# Nanobody replacements against a DUF6883 domain

The target is a DUF6883 domain-containing protein from Alphaproteobacteria.

Target sequence: MPVLPNIDEAVVETAKISDYLLSESHPQGSTKAQYFMRFGFDASRPEEFQAAIMLHAKHNEVTASERNRFGVKHVIEGPLETPDGRNPVVRSIWFIAENEAAPRLVTVVPIGSGRQ

Starting nanobody, numbered sequentially along the chain: EVQLVESGGGVVQPGGSLRLSCAASGFTVSTSSMYWYRQAAGIERELIAAILRGGITLYVDSVKGRFTISRDNSENTMYLQMNSLRAEDTGLYYCARDKGEDDVDFDESKIDSWGQGTLVTVSS

The predicted pose of the binder on its target:
Amino acid sequence: MPVLPNIDEAVVETAKISDYLLSESHPQGSTKAQYFMRFGFDASRPEEFQAAIMLHAKHNEVTASERNRFGVKHVIEGPLETPDGRNPVVRSIWFIAENEAAPRLVTVVPIGSGRQ
Amino acid sequence: EVQLVESGGGVVQPGGSLRLSCAASGFTVSTSSMYWYRQAAGIERELIAAILRGGITLYVDSVKGRFTISRDNSENTMYLQMNSLRAEDTGLYYCARDKGEDDVDFDESKIDSWGQGTLVTVSS
Repeated sequence: MPVLPNIDEAVVETAKISDYLLSESHPQGSTKAQYFMRFGFDASRPEEFQAAIMLHAKHNEVTASERNRFGVKHVIEGPLETPDGRNPVVRSIWFIAENEAAPRLVTVVPIGSGRQ
Repeated sequence: EVQLVESGGGVVQPGGSLRLSCAASGFTVSTSSMYWYRQAAGIERELIAAILRGGITLYVDSVKGRFTISRDNSENTMYLQMNSLRAEDTGLYYCARDKGEDDVDFDESKIDSWGQGTLVTVSS
């Protein structure tokens, strides 16, 4: 089973959560924030979302990896453990920059029935 | 309407420094992935630095350690601090914005806004 390389060093920056993924005021991210908050995440407790994203990365397979001029992108798909227990399937995107070790969270997106 | 305006280019000697600015209007700079490209005479424009939503910064090897991308939300401006400049850094520098989802493909066709460029000349 492929796992995210160097997962023990993985980073989910607080600003990615507070300024984008759980930001109700973000012009492109507010729909994501509304989505994740419906499952029980709260912007005042970003550490719960960080922990859920880390568990998602640890418990699910890498489904695609692509190298580019900056490093390697890894895509992980699988359930996100949510406070309300509905555990929707999401895609997380991680990036390991060239000559660096730690994967960094790029984004998390909901996965529907194959579109939208 | 999204607009990007570069400034700060000029003539500098090798080893010198410049700070480029990319003033944004029509969006807040922290809400998009933003990029610096450069174009030397006679070659295609190349991506040299990126700053993603949430603050991840990325650099091509040729500028890593010498250039620093940053942004300041209070001034709604992205910056490129260029140190230890070399003759091969000469070119037009463009800032750019990707409105889409961060997927780190860095496909130039996904750029929805470009600045007009600012010229940097490194000459002895």

Nothing here is measured experimentally, and both the structures and the effects on binding are computational predictions.

## CDR3 and CDR1

The first design, K99T, leaves predicted affinity about the same. In the binder's CDR3, Lys99 only grazes target Gln28, whereas threonine rests against it. Binder Asp102 gains a salt bridge to target Lys73, but contacts with target Pro27, Arg69 and Glu98 drop out, so the changes may cancel. The starting sequence remains the baseline, meaning the best design so far, on which the next is built.

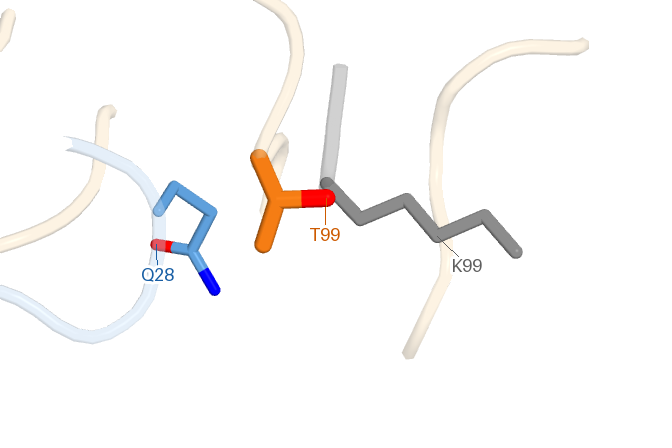
K99T beside target Gln28, with the old side chain in gray, the new one in orange and the target in blue. These views use one predicted model apiece and draw its polar contacts as dashes; a bond that most other predictions lack is treated as absent in the text.

S30Y+D102S is expected to reduce affinity. Tyr30 in CDR1 merely brushes target His26, while Ser102 gives up the aspartate's salt bridge to target Lys16 and its contact with target Val106. Backbone hydrogen bonds from binder Thr31 and Arg53 also disappear. Removing an acid beside a lysine is a plausible cause, but the two replacements are not tested separately.

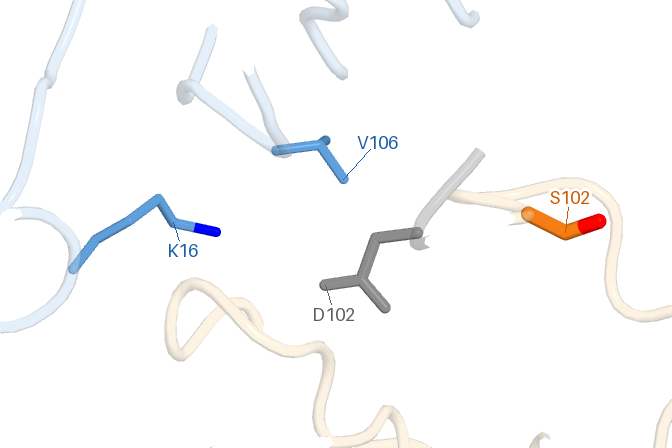
D102S with target Lys16 and Val106.

F106H brings a large predicted loss. The binder's Phe106 lies against target Asn68 and Phe70, and with histidine there the complex cannot be modelled reliably. That leaves no new contacts to inspect, though a smaller, more polar ring is probably a poor partner for Phe70.

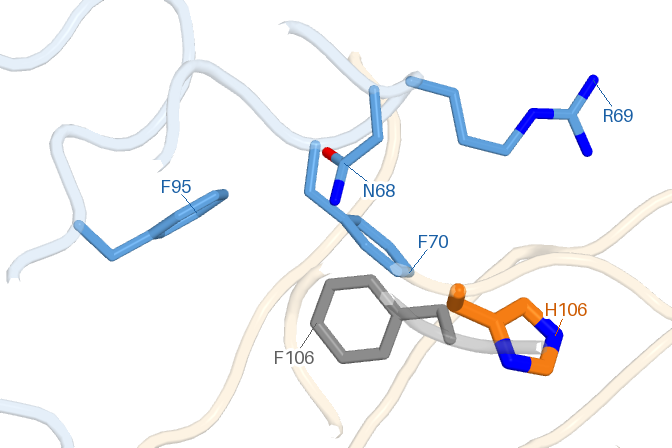
F106H with target Asn68, Arg69, Phe70 and Phe95.

## Around target Lys16 and Lys73

R53E, in CDR2, gives a predicted loss. Arg53 touches target Tyr20 and hydrogen-bonds through its backbone to target Lys16. Glutamate keeps the Tyr20 contact and trades that hydrogen bond for a salt bridge to the same lysine, while binder Val60 loses touch with target Arg69. An attractive new charge pair apparently need not repay what it displaces.

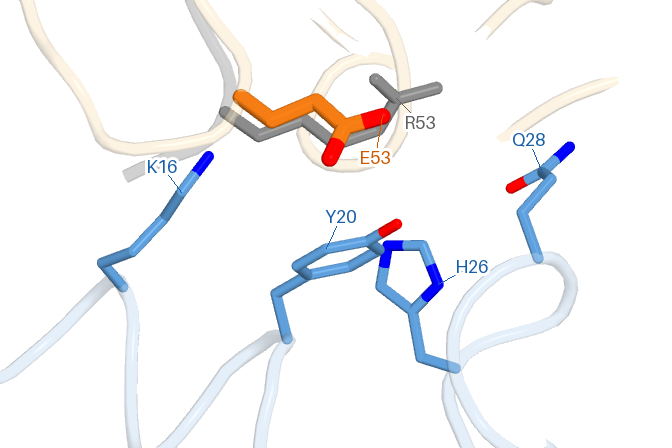
R53E with target Lys16, Tyr20, His26 and Gln28.

At the next position, G54Q is expected to reduce affinity. Gly54 skims target Glu13, Ala15 and Lys16, whereas glutamine reaches target Val106 and hydrogen-bonds to its backbone. The framework gains contacts too, but binder Thr31 lets go of target His26, and binder Arg53 loses its bond to Lys16. Making room for a side chain may shift how the nanobody sits.

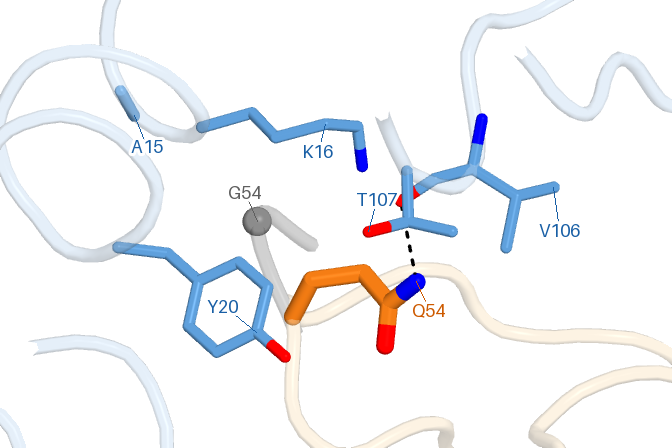
G54Q with target Ala15, Lys16, Tyr20, Val106 and Thr107.

For R53P+F106I, the prediction is a loss. Pro53 leans on target Lys16 but lacks the arginine's backbone hydrogen bond and Tyr20 contact. Ile106 still meets target Phe70 but not Asn68. Salt bridges from binder Lys64 to target Glu100 and from binder Glu101 to target Lys32 also break, and either replacement could be responsible.

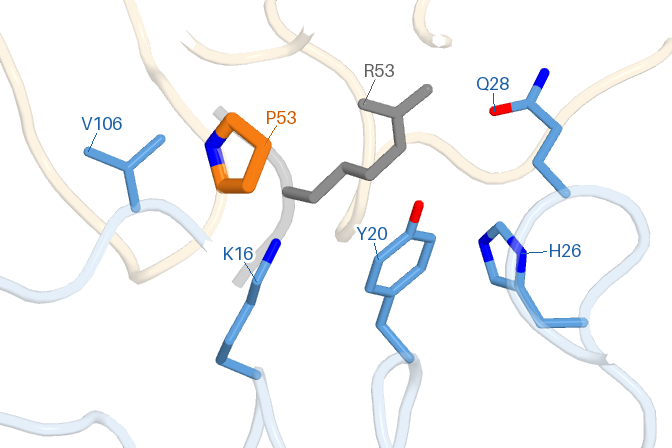
R53P with target Lys16, Tyr20, His26, Gln28 and Val106.

D105S is also expected to reduce affinity. The binder's Asp105 sits near a like charge, target Glu66, but forms a salt bridge with target Lys73. Serine removes both interactions and makes only glancing contact. Although binder Asp102 picks up Lys73, binder Lys64 loses its links to target Glu98 and Glu100, and binder Glu101 loses its hydrogen bond to target Thr107. Relief from repulsion seems not to cover these costs, and the baseline is still the starting sequence.

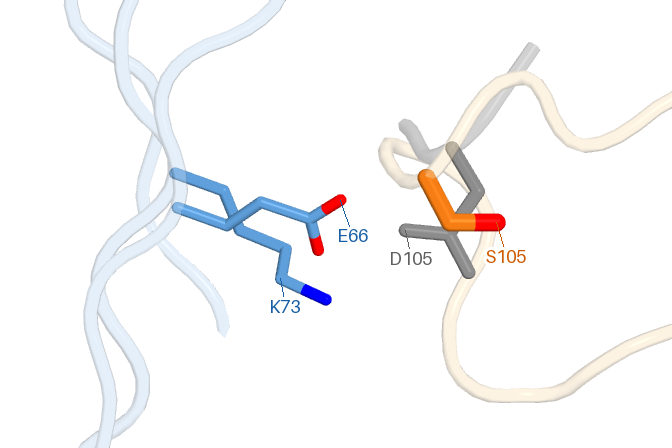
D105S with target Glu66 and Lys73.

## CDR2 near target Glu100 and Phe70

I56K+K99T is expected to enhance affinity and becomes the baseline. Like the isoleucine, Lys56 lies against target Arg104, and despite that neighbouring positive charge it adds a salt bridge to target Glu100, which binder Lys64 relinquishes. Thr99 again settles on target Gln28, and binder Asp102 again pairs with target Lys73. Since K99T alone makes no clear difference, the gain probably comes from Lys56, by itself or in concert with Thr99.

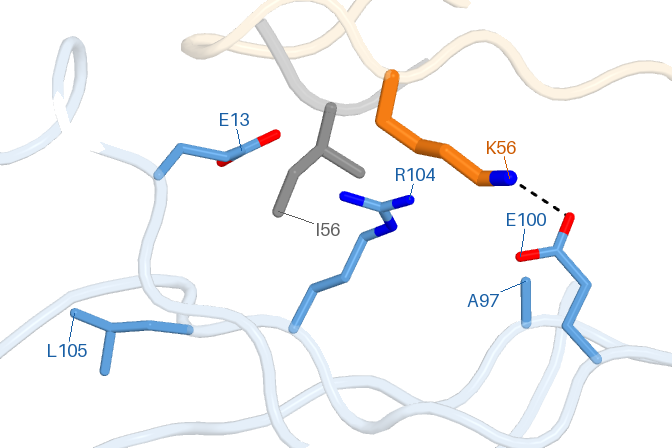
I56K with target Glu13, Ala97, Glu100, Arg104 and Leu105.

With K56R+F106M comes a large predicted loss. Arg56 makes the same contacts as lysine, while Met106 keeps target Phe70 and drops Asn68. Binder Glu101 also loses its hold on target Thr107 and Val109, although binder Glu46 gains a salt bridge to target Arg69. The F106H result makes the missing phenylalanine the likelier culprit, but this pair does not isolate it.

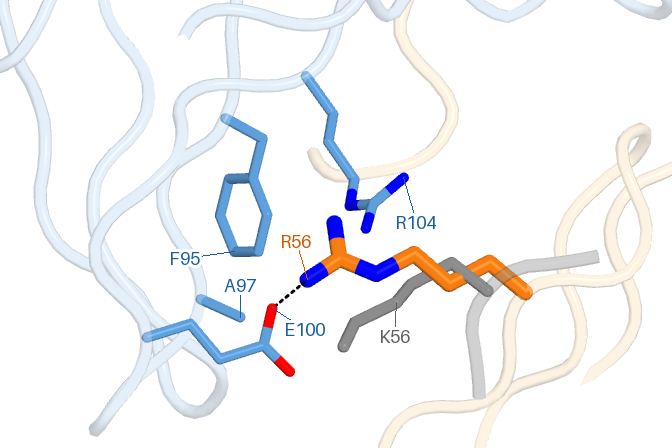
K56R with target Phe95, Ala97, Glu100 and Arg104.

Y59M has no appreciable effect on predicted affinity and is not kept. Tyrosine and methionine both just brush target Phe70, and no other contact changes, which suggests that this binder position is peripheral.

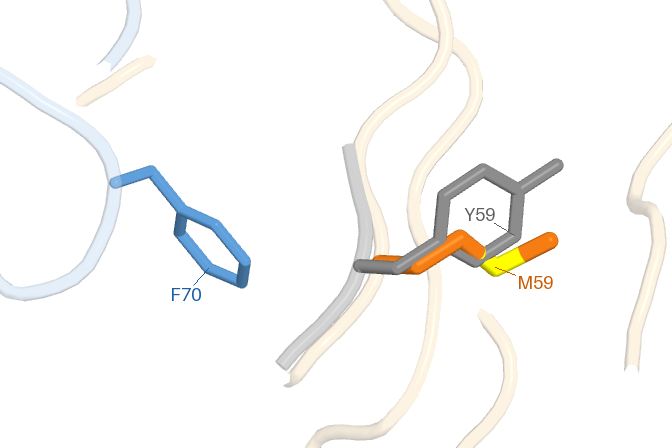
Y59M beside target Phe70.

## CDR3 from target Lys32 to Phe70

E101D yields a predicted gain and joins Lys56 and Thr99 in the baseline. Aspartate preserves the hydrogen bonds to target Tyr20 and Thr107 and the salt bridge to target Lys32, while its packing shifts from target Val109 to Thr107. Being a methylene shorter, it may reach the same partners with less flexibility to surrender on binding.

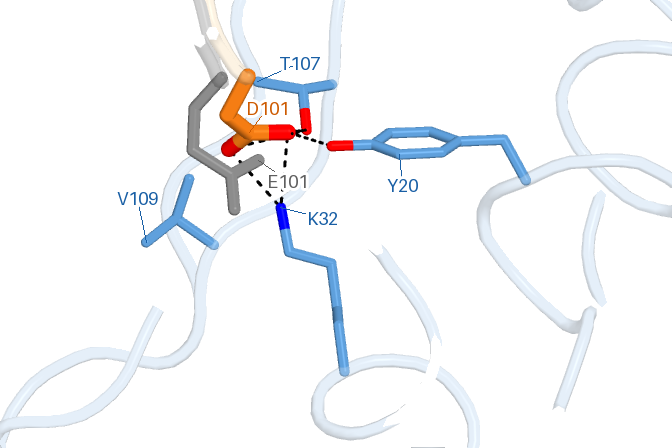
E101D with target Tyr20, Lys32, Thr107 and Val109.

F106Y is expected to reduce affinity. Tyrosine retains the contact with target Phe70 but not the one with Asn68. An aromatic ring alone appears insufficient, and the added hydroxyl may be awkward to fit or costly to remove from water.

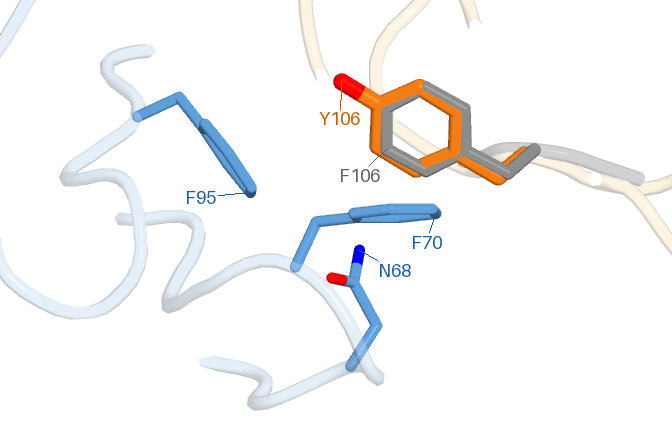
F106Y with target Asn68, Phe70 and Phe95.

D101S results in a predicted loss. Serine hydrogen-bonds to target Lys32 and Thr107, but it cannot form the salt bridge and no longer bonds to target Tyr20. Together with E101D, this suggests that the site favors a carboxylate on a short side chain, and that shortness alone is not enough.

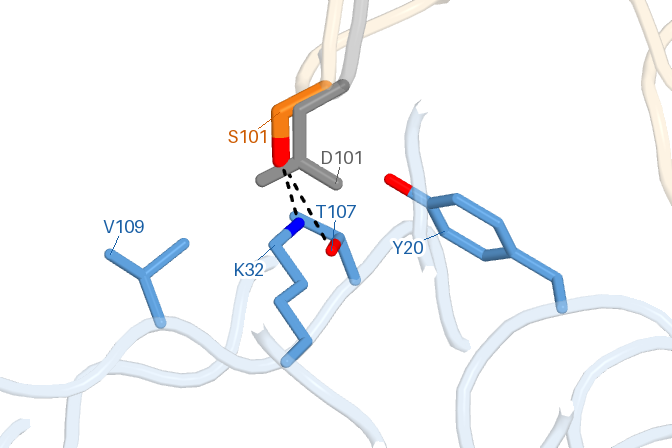
D101S with target Tyr20, Lys32, Thr107 and Val109.

D98Y is expected to enhance affinity, so Tyr98 is carried into the baseline. Neither residue has a lasting contact with the target, and direct interactions therefore do not explain the gain. Elsewhere, binder Thr31 meets target Asp19, the Arg53 backbone bond to target Lys16 seen at the start is regained, and binder Phe106 leaves target Asn68. An indirect effect on loop shape or charge is possible.

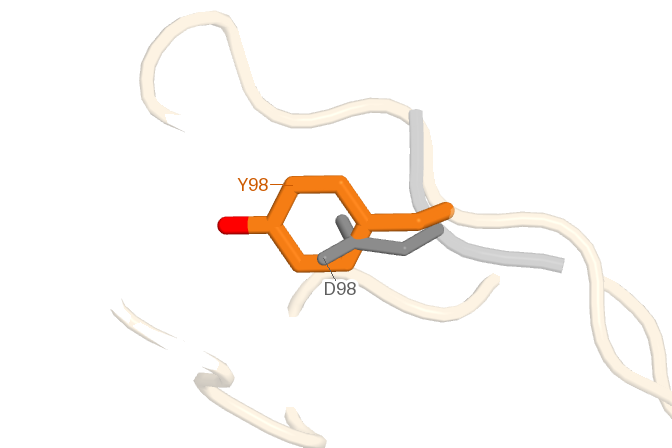
D98Y, with no target residue close enough to be drawn.

V104K is expected to reduce affinity sharply. The binder's Val104 nestles against target Phe95 and Val106 while its backbone hydrogen-bonds to target Asn68. The lysine variant has no dependable predicted placement on the target. A likely reason is that a long, charged side chain fits badly where a compact one covers hydrophobic surface.

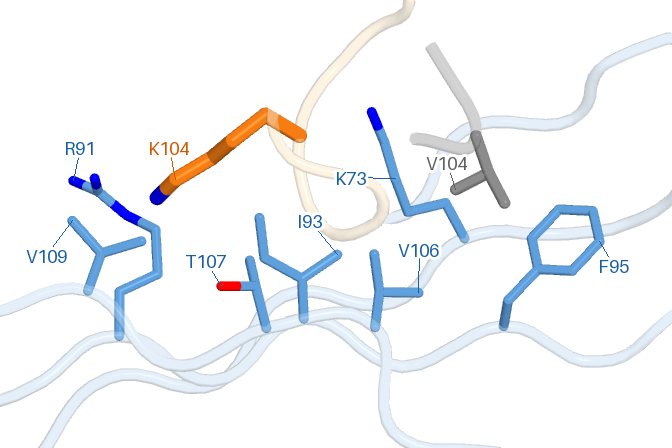
V104K laid onto the baseline's pose, with target Lys73, Arg91, Ile93, Phe95 and Val106 among the residues drawn.

T99P+D101E produces a large predicted loss. Pro99 retains only a faint touch on target Gln28. Glu101 keeps the aspartate's polar bonds but not its packing against target Thr107, and binder Thr31 and Arg53 lose packing against target Asp19 and Lys16. Undoing E101D probably accounts for part of the loss, and proline may add to it by constraining the CDR3 backbone, though it is not tested alone.

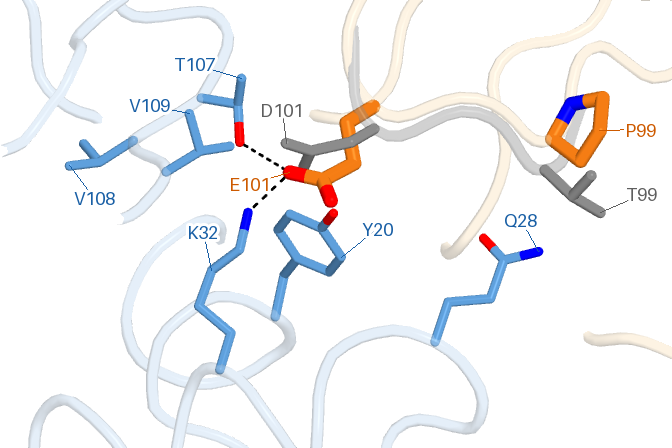
T99P+D101E with target Tyr20, Gln28, Lys32, Thr107, Val108 and Val109.

## The CDR2 edge beside target Phe70

Y59W leaves predicted affinity essentially unchanged, and the baseline keeps Tyr59. Even the larger ring only skims target Phe70. As with methionine, the side chain seems too far to the edge of the interface to matter much.

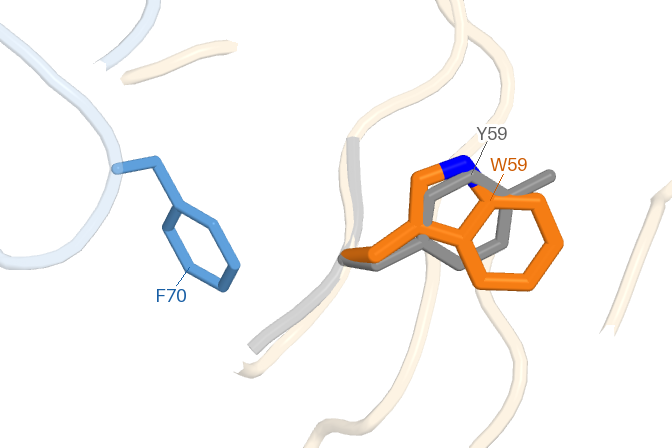
Y59W beside target Phe70.

## The whole interface

The best design overall is I56K+D98Y+K99T+E101D, with a confidently modelled interface and a large predicted gain in affinity over the starting nanobody.

Final sequence: EVQLVESGGGVVQPGGSLRLSCAASGFTVSTSSMYWYRQAAGIERELIAAILRGGKTLYVDSVKGRFTISRDNSENTMYLQMNSLRAEDTGLYYCARYTGDDDVDFDESKIDSWGQGTLVTVSS

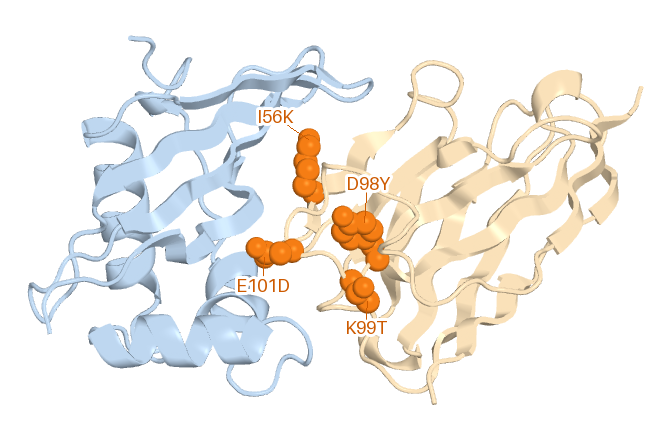
The whole final complex, with the target in pale blue, the binder in pale orange and the side chains that differ from the start as orange spheres.

The predictions favor a binder that covers target Phe70, Phe95 and Val106 with nonpolar side chains. On the binder, that means phenylalanine at 106 and a compact hydrophobic residue such as valine at 104, supported by Leu47, Leu58 and Val60, which are not varied here. Every design that replaces Phe106 is a predicted loss, even with tyrosine, and lysine at 104 is strongly disfavored.

Around that patch, they favor well-placed charges. Binder position 101 does best with aspartate, which engages target Tyr20, Lys32 and Thr107. Lysine at binder position 56, tested alongside Thr99, reaches target Glu100. The binder's acids at 102 and 105 also look worth keeping, with caveats: Asp102 pairs with target Lys73 but is never replaced alone, and Asp105 has no steady contact in the final complex. Tyr98 is favored without a direct contact, while binder position 59 tolerates methionine or tryptophan with no predicted benefit.

The predictions argue against trading the CDR3 acids for serine, combining Pro99 with Glu101, or placing glutamate at 53 or glutamine at 54. Those CDR2 replacements each add a polar bond and still lower predicted affinity, so a new contact is best weighed against what the rest of the interface gives up.